Interviewer: Which surface of the target does the binder cover?

Designer: A patch of strands, bordered by loops and a stretch of helix, on a DUF3850 domain-containing protein from Hyphomicrobiales. All structures and binding outcomes here are computed, and none is measured.

Interviewer: The target sequence is: MERLTSANSQKSSAHSRGEEPRQPLVHRVKSWPHLFEATLSGAKTHDMRRATDRDYQVGDILCLEEFEPGSGAYTGRELKLRITYVTSAEFPCALSGEGLSEGYCILSIKPVASDN

The starting 64-residue minibinder, our first reference, is: GSFLEEEEDFRDLEQYMMQELFDARMAGISDDVTLAEGRRFLSKNPKYKRLFERFLREWRRRNQ

This is the structural model for those sequences.
Amino acid sequence: MERLTSANSQKSSAHSRGEEPRQPLVHRVKSWPHLFEATLSGAKTHDMRRATDRDYQVGDILCLEEFEPGSGAYTGRELKLRITYVTSAEFPCALSGEGLSEGYCILSIKPVASDN
Amino acid sequence: GSFLEEEEDFRDLEQYMMQELFDARMAGISDDVTLAEGRRFLSKNPKYKRLFERFLREWRRRNQ
């Protein structure tokens, strides 16, 4: 098992004291069908998430679980993606100039190699 | 269906709609169009219809 190299650029430790280095996590989240399909096809390489109670870091795995809101059920499909970059709410939204909504982040993602 | 379960469902809907609005804005689509599509889609499930209307009230307060 390979330990992922720490990505210093995404550590927000200004408020942290005594924190220990952590192992990469797997984050399981709902993904509704048309966004799931866009990610599966490779057309969508980012995922916008609320991060208030989650600590997304570069190197973590984002596992999208496809959820159909009409039926209220998971479809059974999932995708595993590696987080390659985290953009915080302090970066402006390209369309509004007001920035990301508070507590949201944008995760840059790529498919996980299946043999690794 | 408890209060906590309904709040979790609301947060899921809120997160979904925020991502849809973000992506649509990047494509030059107005918020009004995106919100109308969301309402149409989500109104097929009575729970999500109720939660969408709550989302819309809160969204309007924050963005007006």

Binder Met18 touches target Tyr104. Binder Gln19 sits against target Leu35, Lys44, Asp47 and Met48, hydrogen bonding to Lys44 and the Met48 backbone. Do Met18Leu and Gln19Arg reduce the binder's hold?

Designer: Yes, the predicted hold is reduced, and the variant has no reliable placement. Arginine may be unwelcome beside positively charged Lys44, though either edit could be responsible.

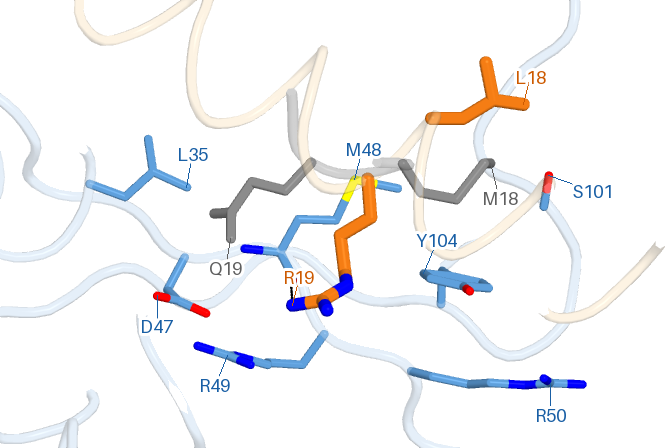
Gln19Arg and Met18Leu, with old side chains gray, new ones orange, and target residues including Leu35, Met48 and Tyr104 blue. The close-ups each come from a single predicted structure, whose polar contacts are dashed; the discussion ignores those that don't recur across predictions.

Interviewer: Binder Tyr48 rests on target Trp32 and Pro69. Does Tyr48Phe with Gln19Tyr at least match the reference?

Designer: No, it is predicted to fall far short, with no dependable docking. A bulky ring probably cannot reproduce Gln19's hydrogen bonds.

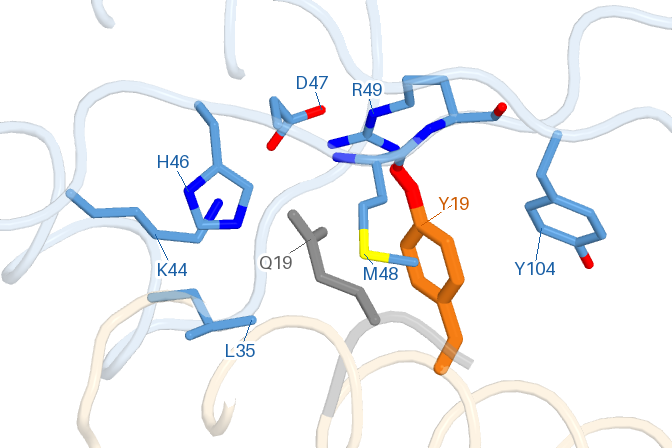
Gln19Tyr among target Leu35, Lys44, Asp47 and Met48.

Interviewer: Binder Met26 makes no lasting target contact. Would Met26Asn hold more firmly?

Designer: No, about as firmly in the prediction, so Met26 stays. Asparagine finds no partner either, and binder Asp12 stops packing against target Lys30 at no evident cost.

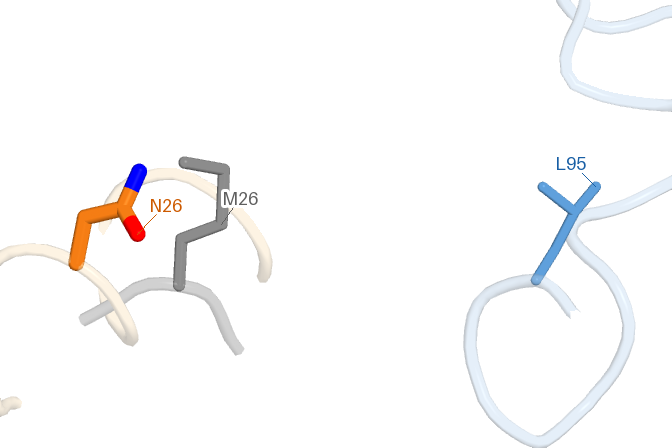
Met26Asn with target Leu95.

Interviewer: Does Tyr48Leu, removing that ring from target Trp32 and Pro69, leave binding unchanged?

Designer: No, predicted binding goes up greatly, and this becomes the reference. Leucine keeps only Pro69, and the binder shifts, with its Asp12 trading packing against target Lys30 for contact with Trp32. The smaller side chain may let the whole binder settle better.

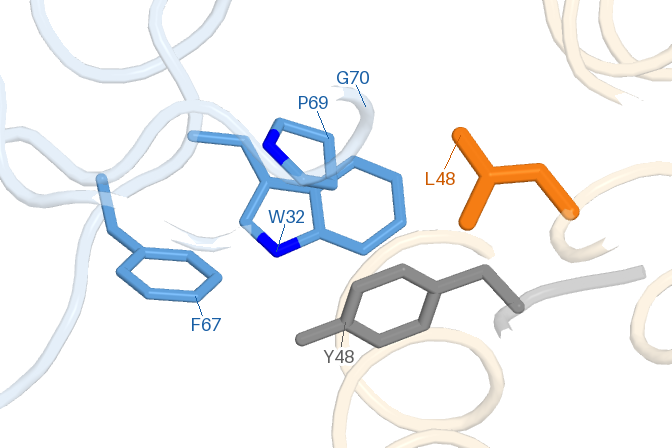
Tyr48Leu beside target Trp32, Phe67 and Pro69.

Interviewer: Binder Asp12 now hydrogen bonds to target Trp32, and binder Tyr16 lies against target Trp32 and Leu35. Binder Arg61 has no regular partner, while Arg62 grazes target Glu98. True or false: Asp12Asn, Tyr16Leu, Arg61Gln and Arg62His together cost binding.

Designer: True, much predicted binding is lost, and the placement becomes uncertain. I suspect the changes around Trp32, since the arginines make so little contact.

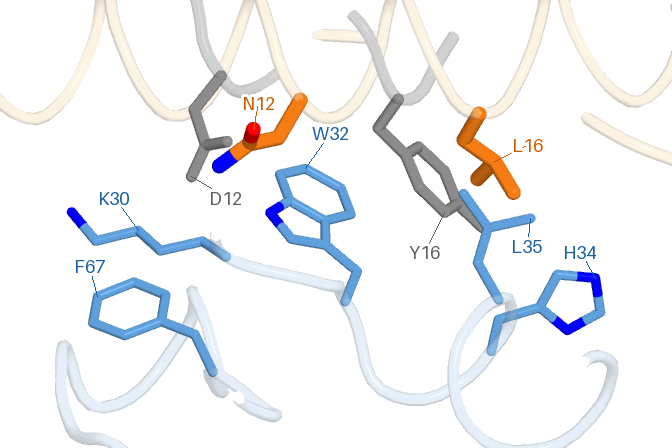
Tyr16Leu and Asp12Asn near target Lys30, Trp32 and Leu35.

Interviewer: Binder Phe22 covers target Met48 and Ile106. Does Phe22Leu loosen the hold?

Designer: Yes, the modelled hold is weaker. Leucine touches both residues, and binder Met18 gains target Met48, so the contacts alone don't explain the loss.

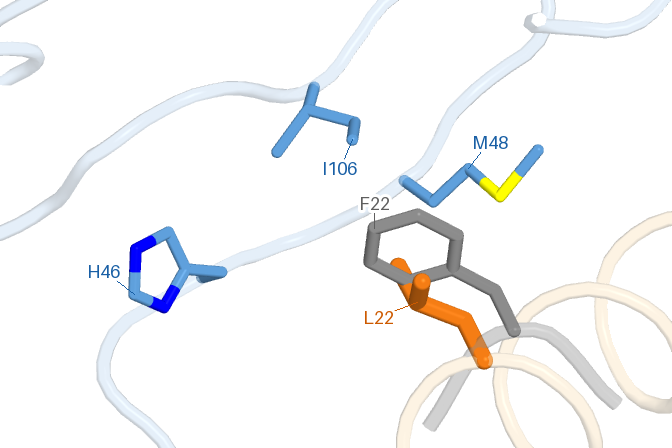
Phe22Leu beside target His46, Met48 and Ile106.

Interviewer: Binder Glu14 forms a salt bridge with target Arg50 and touches Leu100. Binder Gln15 leans on target Arg49 and hydrogen bonds to the Arg50 backbone. Does a variant with Glu14Arg, Gln15Glu, Met18Arg and Gln19Leu measure up to the reference?

Designer: No, its computed binding falls far short, and no clear arrangement emerges. Arginine at 14 probably repels Arg50, and leucine cannot make Gln19's side-chain hydrogen bonds.

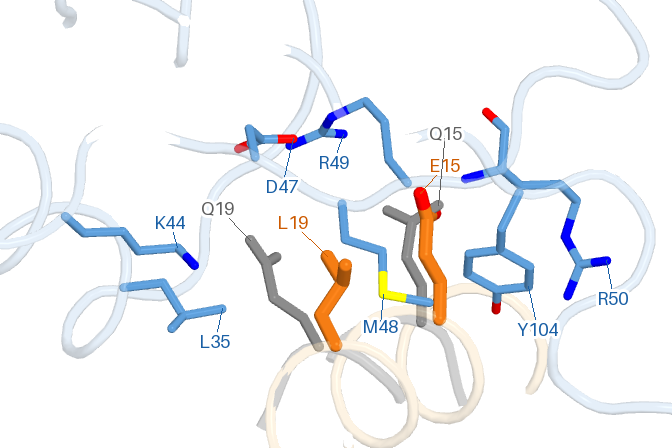
Gln19Leu and Gln15Glu, laid onto the reference's pose, near target Lys44, Met48, Arg49 and Arg50.

Interviewer: Binder Glu20 only brushes target His34 and Leu35. Would Glu20Lys with Glu14Asp, Tyr16Trp and Arg61His grip more firmly?

Designer: No, less firmly, by prediction. Binder Asp14 keeps the salt bridge and hydrogen bonds to target Tyr104 but loses Leu100. Binder Trp16 keeps tyrosine's partners, Lys20 meets target Leu35, and His61 stays free. No single cause stands out.

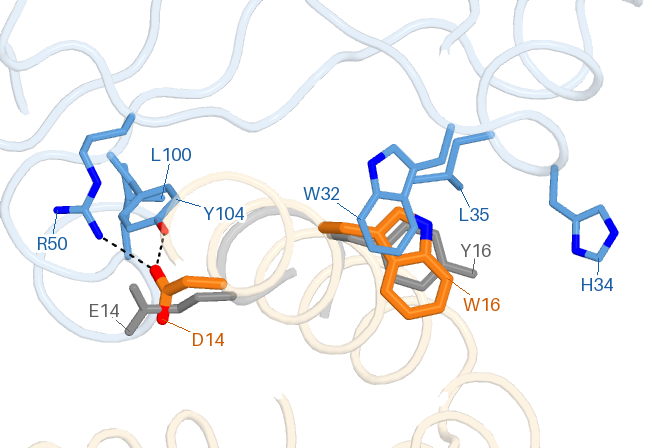
Tyr16Trp and Glu14Asp near target Trp32, Leu35, Arg50 and Tyr104.

Interviewer: Do Gln19Lys, Glu20Lys, Phe22Leu and Arg62Glu leave binding unchanged?

Designer: No, predicted binding drops sharply, with no trustworthy placement. Phe22Leu already hurts alone, and lysine at 19 may add repulsion from target Lys44.

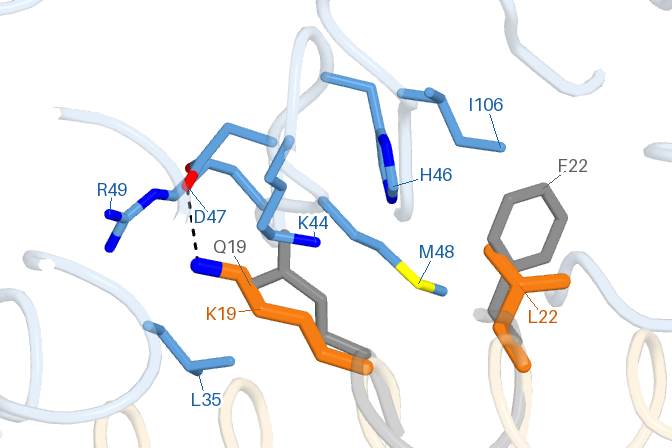
Gln19Lys and Phe22Leu near target Lys44, Met48 and Ile106.

Interviewer: Binder Phe55 has no stable target contact. True or false: Phe55Tyr with Gln15Met, beside target Arg49, costs binding.

Designer: True, the predicted loss is large. Methionine touches target Arg49, Arg50 and Tyr104 but forfeits the backbone hydrogen bond. Binder Arg11 approaches like-charged Arg50, and binder Gln19 stops packing against Lys44. Binder Tyr55 remains off the interface, though it might disturb the binder's own fold.

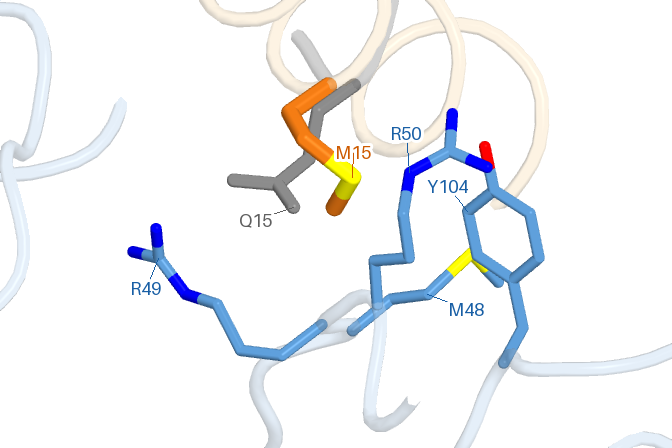
Gln15Met beside target Arg49, Arg50 and Tyr104.

Interviewer: Binder Asp23 pairs with target Lys44 and hydrogen bonds to His46, while binder Phe41 touches target Trp32. Do Asp12Glu, Asp23Glu, Phe41Ile and Arg61His reduce the hold?

Designer: Yes, the expected hold is far weaker. Binder Glu23 keeps both partners and His61 has none, but Glu12 leaves target Trp32 for Lys30, and binder Ile41 loses contact. Uncovering Trp32 is a plausible cause.

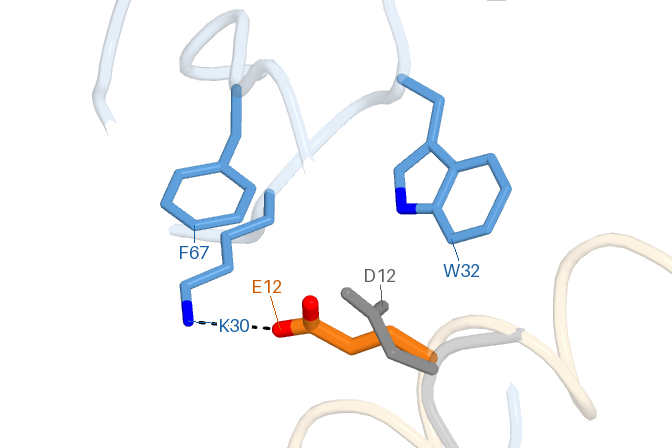
Asp12Glu near target Lys30, Trp32 and Phe67.

Interviewer: Asp12Phe and Tyr16Phe both replace neighbors of target Trp32. Is that variant at least as good as the reference?

Designer: No, it is predicted to be far worse, and its position is unresolved. Both edits remove polar groups, which this site may need.

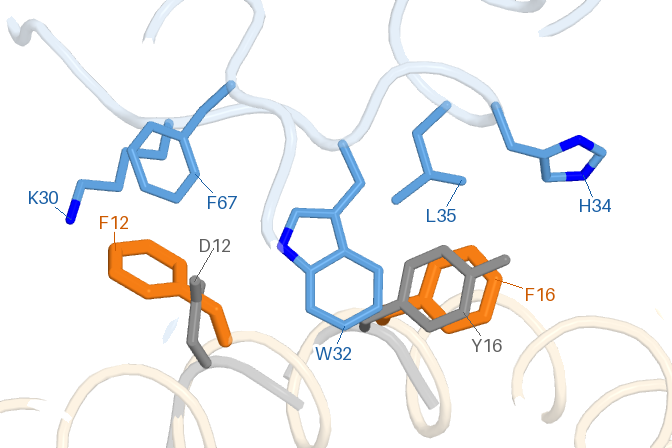
Tyr16Phe and Asp12Phe near target Lys30, Trp32 and Leu35.

Interviewer: Binder Leu48 rests on target Pro69. Would Leu48Phe with Glu14Phe, Tyr16His and Glu20Asp hold more firmly?

Designer: No, far less firmly in the prediction, without a convincing docked structure. Losing the Arg50 salt bridge and restoring a ring at 48 could both contribute.

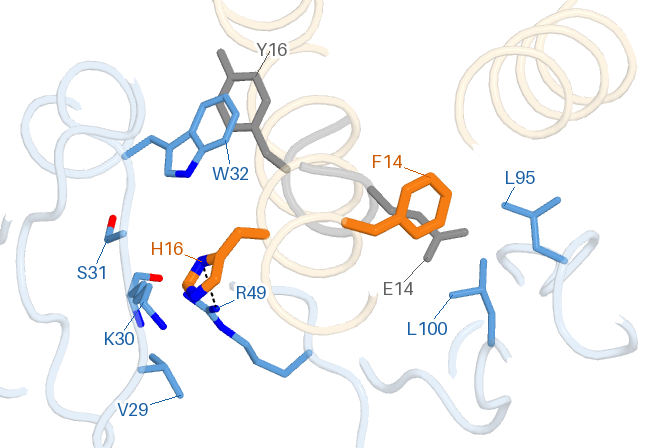
Tyr16His and Glu14Phe with target Trp32, Arg49 and Leu100.

Interviewer: Do Gln15Ile, beside target Arg49, and Glu20Thr, near target His34, leave binding unchanged?

Designer: No, predicted binding goes up, and both edits enter the reference. Isoleucine lies against Arg49 without the backbone hydrogen bond, and threonine has no consistent partner. Binder Arg11 again nears Arg50, and Gln19 again loses its Lys44 packing, so the changes shared with the Gln15Met variant hardly explain that loss. A branched side chain may fit better at 15, but neither edit is isolated.

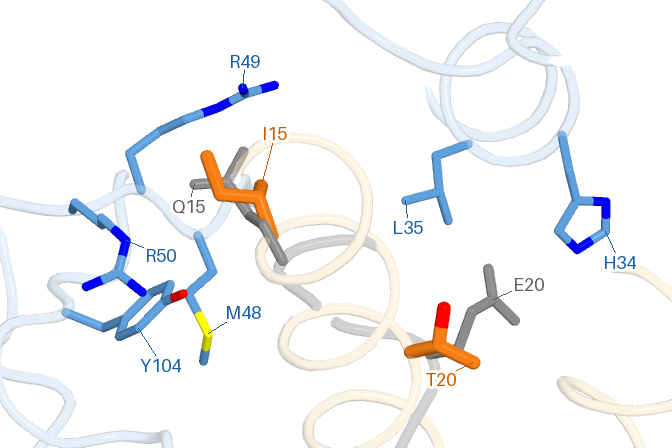
Gln15Ile and Glu20Thr near target His34, Leu35, Arg49 and Arg50.

Interviewer: Binder Phe3 is off the interface, Tyr16 and Gln19 share target Leu35, and binder Phe22 now also touches target His46. True or false: Phe3Ala, Tyr16Gln, Gln19Asn and Phe22Leu cost binding.

Designer: False, the variant gains predicted binding and becomes the reference. Binder Gln16 hydrogen bonds to the backbone of target Lys30 and Trp32 while touching Ser31, Trp32 and Leu35. Binder Asn19 preserves both of glutamine's hydrogen bonds, Ala3 stays free, and Leu22 keeps only target His46.

Binder Asp12 and Thr20 gain hydrogen bonds to target Trp32 and His34 respectively, and binder Met18 reaches target Met48. Salt bridges to target Lys30 disappear, as does binder Phe41's contact with Trp32. The new backbone bonds may outweigh those losses, but the four edits share the result.

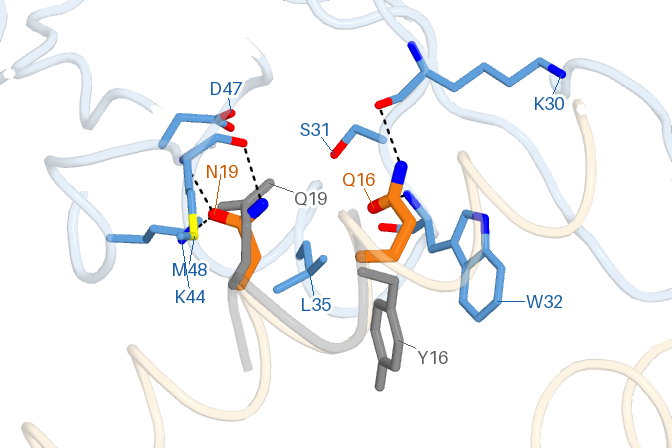
Gln19Asn and Tyr16Gln among target Lys30, Trp32, Lys44 and Met48.

Interviewer: Binder Glu14 and Asp23 still pair with target Arg50 and Lys44. Does Glu14Tyr with Asp23Thr match this reference?

Designer: No, predicted binding falls far short. Tyrosine meets target Tyr104, while threonine only skims Leu35, Lys44 and His46. Binder Asp12 also swaps its Trp32 hydrogen bond for a salt bridge with target Lys30. Losing the two original charge pairs is the likeliest cause.

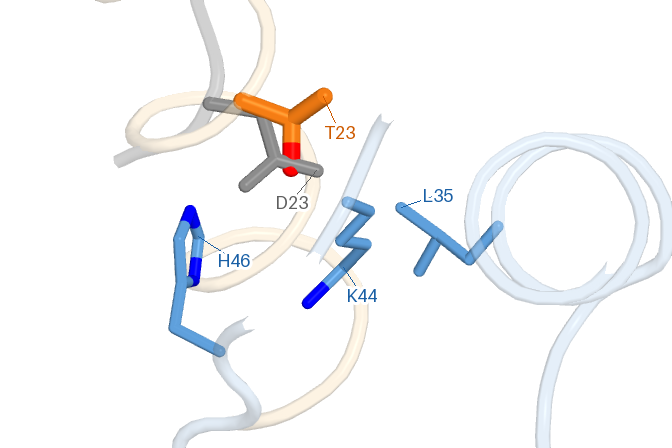
Asp23Thr near target Leu35, Lys44 and His46.

Interviewer: Which design is best overall?

Designer: The one carrying Phe3Ala, Gln15Ile, Tyr16Gln, Gln19Asn, Glu20Thr, Phe22Leu and Tyr48Leu. Its interface is modelled with confidence, and its predicted binding is far better than the starting design's.

Its sequence is: GSALEEEEDFRDLEIQMMNTLLDARMAGISDDVTLAEGRRFLSKNPKLKRLFERFLREWRRRNQ

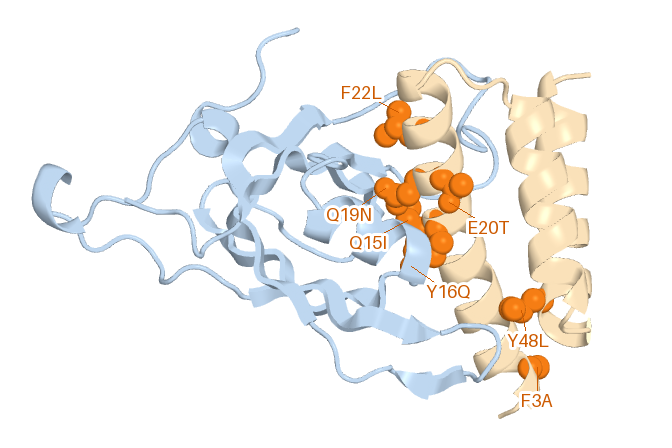
The final complex, with the target pale blue, the binder pale orange, and side chains that differ from the start as orange spheres.

Interviewer: What does this target want from a binder?

Designer: The predictions favor a first helix that carries most of the interface. It offers acids at 14 and 23 for target Arg50 and Lys44, amides at 16 and 19 for the target's backbone, and aspartate at 12 for target Trp32. Hydrophobic side chains at 15 and 18 cover target Met48 and Tyr104. At 22, phenylalanine beats leucine in the only direct comparison, although the final design carries leucine. On the third helix, leucine at 48 against target Pro69 is the clearest single gain.

The predictions disfavor rings at 48, positive or hydrophobic side chains at 19, and removing those acids, though most of these warnings rest on combined edits.